# Substitutions in a minibinder against ketol-acid reductoisomerase

The target was the N-terminal Rossmann domain of ketol-acid reductoisomerase (NADP(+)) from Natronomonas pharaonis.

Target sequence: ATIYYDDDAESTVLDDKTVAVLGYGSQGHAHAQNLDDSGVDVVVGLREDSSSRSAAEADGLDVATPRGAAEQADLVSVLVPDTVQPAVYEQIEDVLQPGDTLQFAHGFNIHYGQIEPSEDVNVTMVAPKSPGHLVRRNYENDEGTPGLLAVYQDPSGEAHDLGLAYAKAIGCTRAGVVET

Starting binder: NEFFDYFYKVSEKIEKFVEDEPKSEEDLEEFFEFMDEEGEEADYLEDLIIYEADINDDDDEELKEMKEEFEKFSEAMDIMMDILIKLMEIIRKR

Predicted starting complex, target first:
Amino acid sequence: ATIYYDDDAESTVLDDKTVAVLGYGSQGHAHAQNLDDSGVDVVVGLREDSSSRSAAEADGLDVATPRGAAEQADLVSVLVPDTVQPAVYEQIEDVLQPGDTLQFAHGFNIHYGQIEPSEDVNVTMVAPKSPGHLVRRNYENDEGTPGLLAVYQDPSGEAHDLGLAYAKAIGCTRAGVVET
Amino acid sequence: NEFFDYFYKVSEKIEKFVEDEPKSEEDLEEFFEFMDEEGEEADYLEDLIIYEADINDDDDEELKEMKEEFEKFSEAMDIMMDILIKLMEIIRKR
């Protein structure tokens, strides 16, 4: 297996990108805060009635609806529970542009065909191997959480570089990222 | 209790991992696949703790018990992550 560290990632691929983080639970709060601390332009996507909106705003993050976040993003990180992901995907499917990246932290819905993205969209997985509070805590302590990277679909040719840069921005390449 | 069952499974894998002195990329991949299968449950339990903290007092006994159980899991994960990080460094240098 190939293992990536900080020097293997080209973080500048995210400089002109906006990343949507859909969800603000265990993984969502960690990814969004770590991305923001790393200087990435981040918007959190949450339902209008979500109790998590105030938490995200208190943490200094911009919040929109899932569709509103996805519409302005180049990379959409889907961090709502797996059972909710198909419904959220229906809300965002038609605002994804060719060359956008749809990213997951688990492979369930892609593997079992519950979400079937357009062939023009990159599809990746970046999966830290710990609960979100440790992903966040390790980042704050200048440590990292080891993780997995997978590229399911790469029509733009940039999916691997984008996924690896995302993994770096949330701290995973400090500890090691295994490509599967 | 689901949390204790999950913690027990992880402990068995940790014991085997340490006892066998894993040295191969296949050992590392197998362990990551095990953790990925159980990662959804860990995230769900953390989400549950976050929800319960939003609607209950810090003095709630059930919430205290949930937090204590989750902290024990977190400590085990820290130990395992340290082992994995060292193994990945060894593999990378080869």

All structures and binding outcomes here are computed predictions, with no affinity measurements behind them.

## Trial 1

A42F with E52L, both in binder helix 2, came out level with the starting design in the prediction. Phe42 rested against target Pro131, which alanine had only grazed, while position 52 had no lasting target contact as either residue. Aromatic rings pair well with proline, but no net gain appeared, and the starting sequence remained the working design.

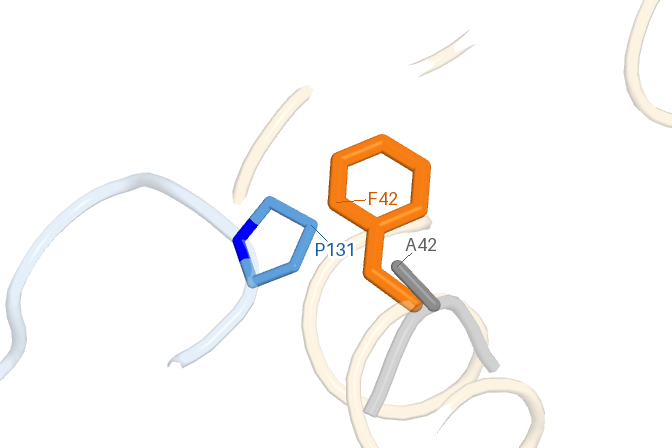
A42F beside target Pro131, with the old side chain gray, the new one orange and target residues blue. Each close-up shows one of several predicted models, with close polar atoms joined by dashes; the discussion ignores those that don't recur across predictions.

## Trial 2

G39I, A42F and M88I together left the score essentially unchanged and were not kept. Where glycine had skimmed target His106, Ile39 reached Lys129 and Ser130, and Phe42 again met Pro131. In helix 3, Ile88 retained target Ile3 but exchanged Pro146 and Gly176 for Val178. Binder Leu84 gained target Lys129, but binder Glu40 lost target His106 and binder Asp78 its salt bridge to Arg137, perhaps cancelling the gains.

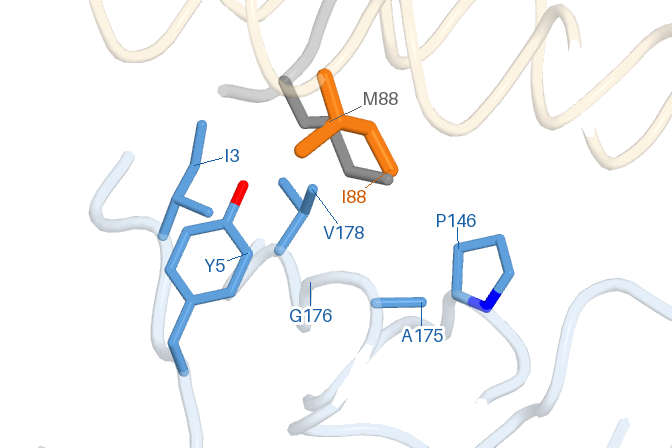
M88I with target Ile3, Pro146, Gly176 and Val178.

## Trial 3

A42R with R92V fell far behind in the prediction and was discarded. Binder Ala42 had bordered target Pro131, and binder Arg92 had lain against target Tyr5. The variant could not be placed reliably, so either a charge beside the proline or loss of arginine's reach may have been responsible.

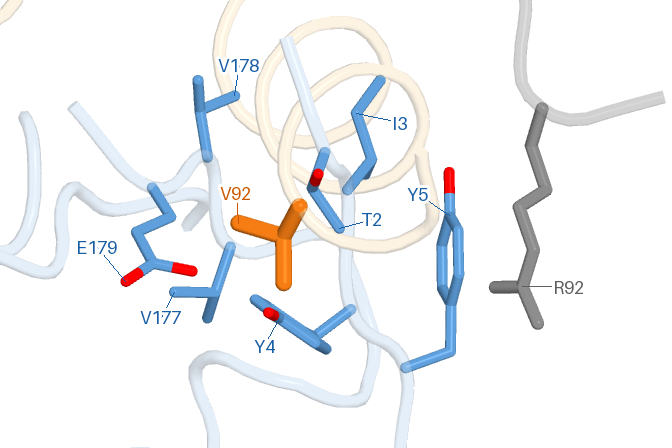
R92V, laid onto the earlier design's pose, near target Ile3, Tyr4 and Tyr5.

## Trial 4

F70T with S74Q, in helix 3, was greatly inferior by the score and was dropped. Binder Phe70 had covered target Pro131 and His133, and binder Ser74 had hydrogen-bonded to that histidine. No dependable binding arrangement emerged. Threonine may have covered too little surface, or glutamine been too long for serine's place.

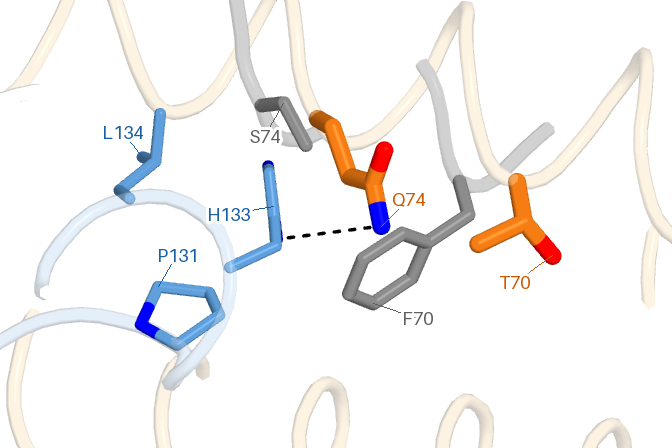
F70T and S74Q with target Pro131, His133 and Leu134.

## Trial 5

M81L with M88I was predicted to bind more tightly and became the working design. In helix 3, Leu81 kept target Ser130 and Leu134 but released Pro146, while Ile88 kept Ile3 and Pro146 but released Gly176. Binder Asp36 added packing against target Lys129, and binder Glu46 lost a hydrogen bond to target His133. Branched side chains, less flexible than methionine, may suit this largely nonpolar surface, although M88I had brought no net gain in trial 2's combination.

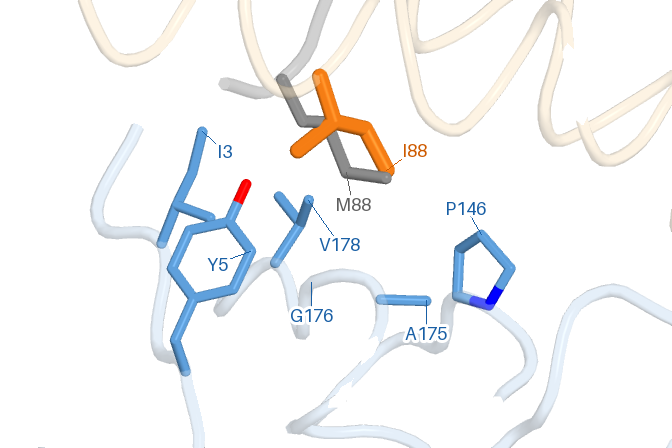
M88I among target Ile3, Pro146 and Gly176.

## Trial 6

With F32W and L84D, the modelled interface deteriorated sharply, and both were rejected. Phe32, in binder helix 2, had nestled against target Lys129, Leu148 and Val178, and binder Leu84 against target Pro146. The variant's placement was uncertain. Tryptophan may have crowded its site, or aspartate paid too much for shedding water beside proline.

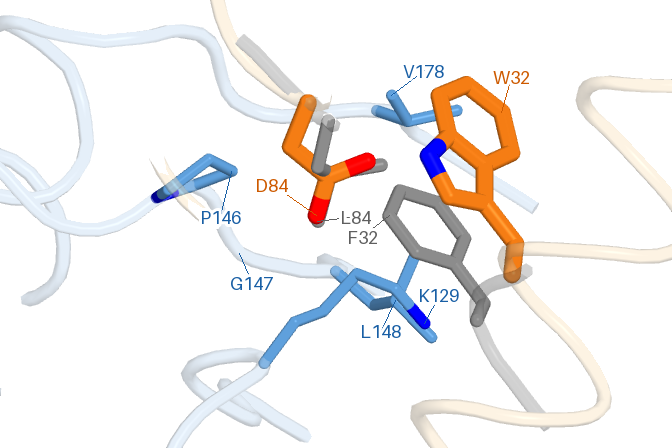
F32W and L84D with target Lys129, Pro146, Leu148 and Val178.

## Trial 7

M35A, N56V and D78L together were predicted to bind much more weakly and were set aside. Binder Met35 had leaned on target Lys129 and binder Asp78 on target Leu134, whereas Asn56, in a binder loop, had no persistent target partner. No trustworthy complex was obtained. Losing methionine's packing against the lysine was a plausible cause, but was not tested alone.

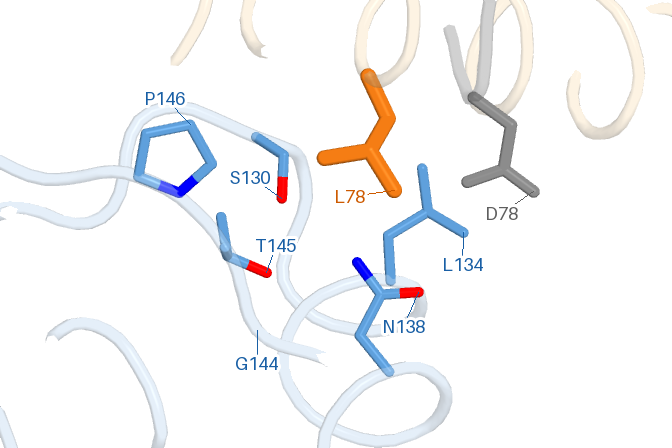
D78L with target Ser130, Leu134 and Asn138.

## Trial 8

D78L, L84T and K93A, all in helix 3, came out ahead in the prediction and entered the working design. Leu78 met target Leu134 as aspartate had, now pairing two nonpolar side chains. Thr84 preserved leucine's contact with target Pro146, and position 93 still made no regular contact. Binder Leu81 regained target Pro146 and binder Arg92 formed a salt bridge with target Asp8, while binder Ser74 stopped packing against target His133. No single substitution could be credited, but Leu78 was evidently tolerated, suggesting that trial 7's setback involved its other changes.

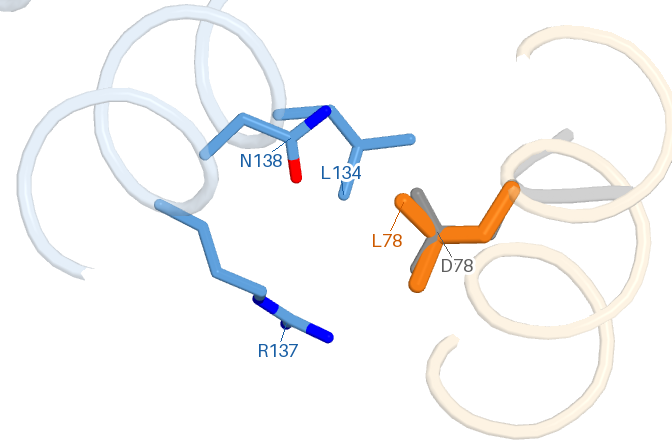
D78L with target Leu134, Arg137 and Asn138.

## Trial 9

K16E with L81Q was inferior by the score, and the working design stood. Position 16, in binder helix 1, engaged the target neither before nor after. Gln81 kept target Pro146 and hydrogen-bonded to Asn138, but gave up Ser130 and Leu134. Binder Glu25 and Ser74 picked up target Ala1 and His133, respectively. These gains probably did not repay the loss of leucine's nonpolar packing.

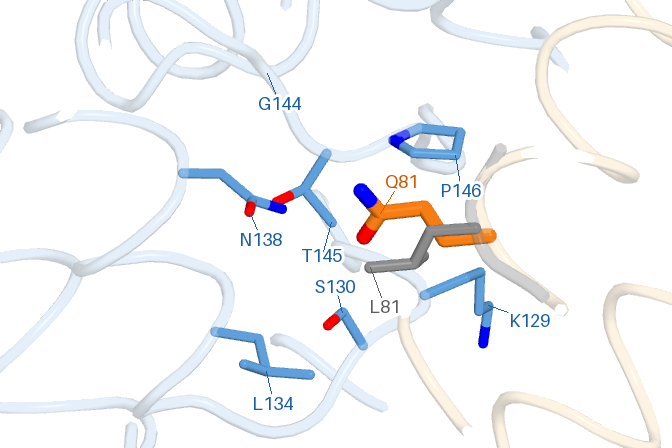
L81Q with target Ser130, Leu134, Asn138 and Pro146.

## Trial 10

F32M, A42I and L78A tied with the working design in the prediction and were not adopted. Met32 held target Lys129 and Leu148 but lost Val178, Ile42 took over alanine's contact with Pro131, and Ala78 only brushed Leu134 and Arg137. Binder Glu40, Asp43 and Glu46 gained contacts with target Asp82, Gln27 and His133, respectively, while binder Glu71 lost its salt bridge to target Arg137. Gains and losses may have balanced.

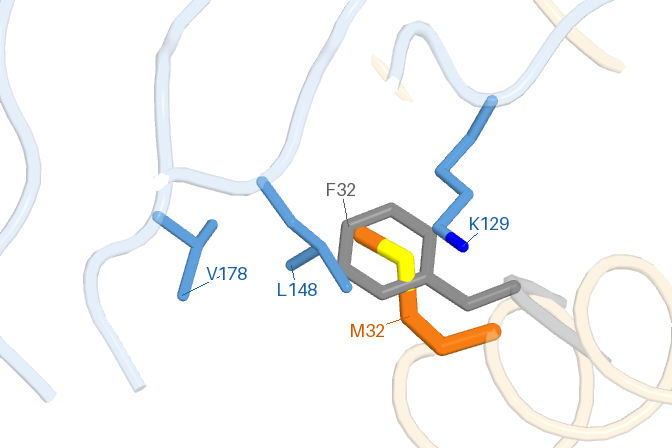
F32M with target Lys129, Leu148 and Val178.

## Trial 11

D36N, E40Y and L81E made the modelled interface deteriorate severely and were abandoned. Binder Asp36 had formed a salt bridge with target Lys129, binder Glu40 a hydrogen bond with target His106, and binder Leu81 contacts with target Ser130, Leu134 and Pro146. The variant yielded no convincing arrangement. Neutralizing the aspartate, introducing tyrosine's bulk or burying a glutamate could each have contributed.

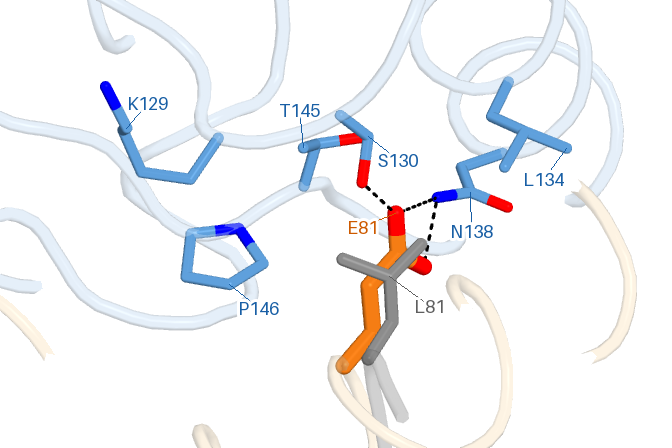
L81E with target Lys129, Ser130, Leu134 and Pro146.

## Trial 12

L28D with E40K, in helix 2, came out far behind in the prediction and was not retained. Binder Leu28 had lightly touched target Val178, and binder Glu40 had bonded to target His106. Lysine might have complemented nearby target Asp82, yet the docking was unreliable. Losing the histidine bond, or placing a charge beside valine, may have mattered more.

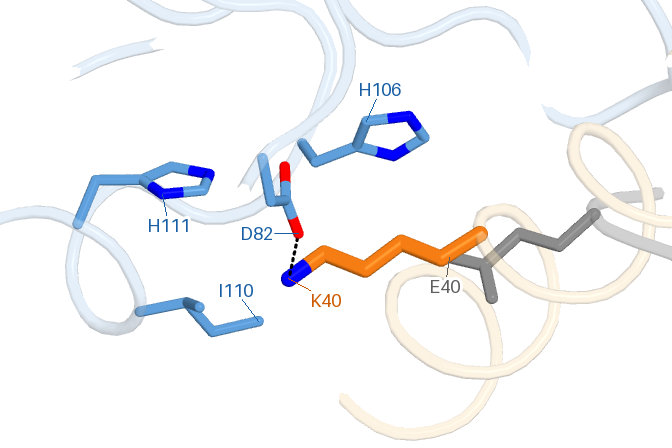
E40K with target Asp82 and His106.

## Trial 13

E40P with K72A was far inferior by the score and was discarded. Binder Glu40 again surrendered its bond to target His106, whereas Lys72, in binder helix 3, had lacked a stable target contact. The model settled on no credible complex. Proline has no backbone amide hydrogen and may also have distorted helix 2.

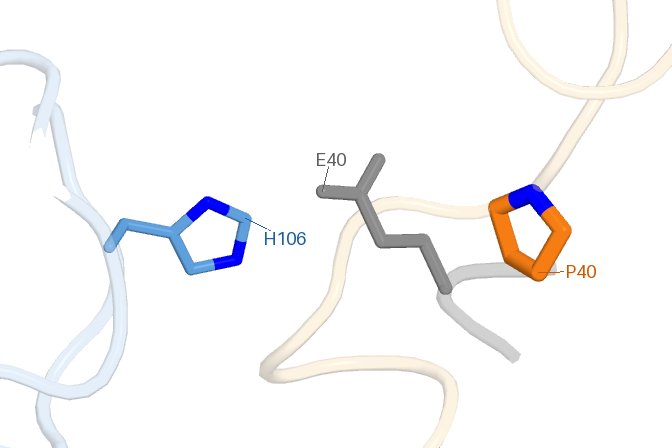
E40P, laid onto the earlier design's pose, near target His106.

## Trial 14

With A42F and I85A, the modelled interface improved, and the pair joined the working design. Phe42 replaced alanine against target Pro131, while Ala85, in helix 3, kept target Ala175 but lost Pro146. Binder Glu46 gained a hydrogen bond to the backbone of target His133, and the backbone of binder Glu89 gained one to target Tyr5. Since A42F had brought no net gain in earlier combinations, the smaller residue at 85 may have helped by letting the helix settle closer.

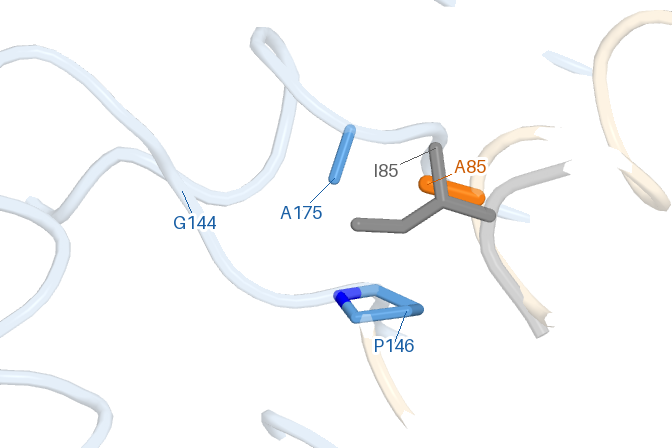
I85A with target Gly144, Pro146 and Ala175.

## Trial 15

M35A with E75Q was predicted to bind far more weakly, leaving the working design unchanged. Binder Met35 had lain against target Lys129 and Ser130, but alanine maintained no target contact. Binder Gln75 merely skimmed target Arg137, where glutamate had made no consistent contact. Together with trial 7, this pointed to a need for methionine's reach, although M35A was never isolated.

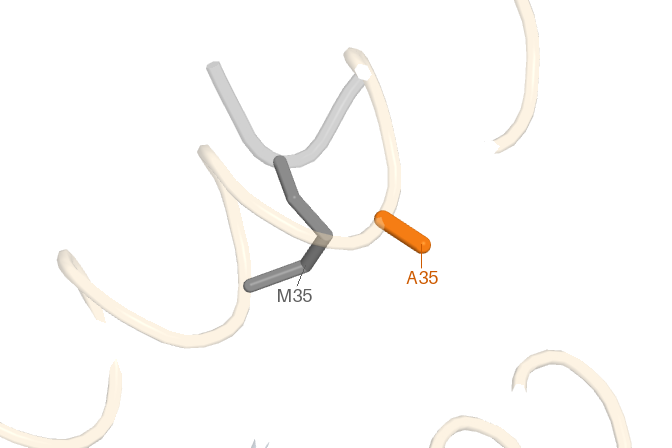
M35A, with the old binder laid onto the new pose and no target residue close enough to be drawn.

## Final design and what the predictions favor

The best design came from trial 14 and carried A42F, D78L, M81L, L84T, I85A, M88I and K93A. It was far superior to the start by the score, with a confidently modelled interface.

Final binder: NEFFDYFYKVSEKIEKFVEDEPKSEEDLEEFFEFMDEEGEEFDYLEDLIIYEADINDDDDEELKEMKEEFEKFSEAMLIMLDITAKLIEIIRAR

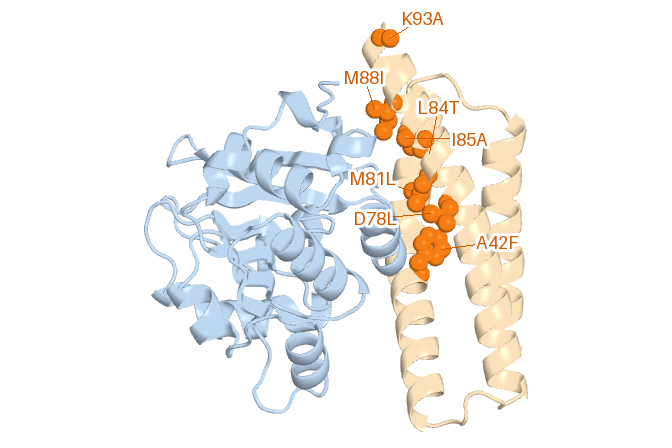
The final complex, with the target pale blue, the binder pale orange and side chains that differ from the start as orange spheres.

The predictions favored nonpolar contacts along binder helices 2 and 3. Binder Phe32 and Met35 flanked target Lys129, with Asp36 supplying the opposite charge. Binder Phe42, Phe73 and Met77 covered target Pro131, and Leu78 and Leu81 met target Leu134. Farther along, compact binder Thr84, Ala85 and Ile88 fitted the surface formed by target Pro146, Ala175 and Ile3.

Polar partners completed the modelled interface: binder Asp43 and Glu46 for target Ser26, binder Ser74 for target His133 alongside the Phe70 ring, binder Glu71 for target Arg137, and binder Arg92 for target Asp8.

With the caution that every trial combined substitutions, the predictions argued against alanine at binder position 35, polar or charged residues at 81, and acids at 28 or 84. They also disfavored the pairs A42R with R92V and F70T with S74Q, and every tested replacement of binder Glu40, despite its proximity to the like charge of target Asp82.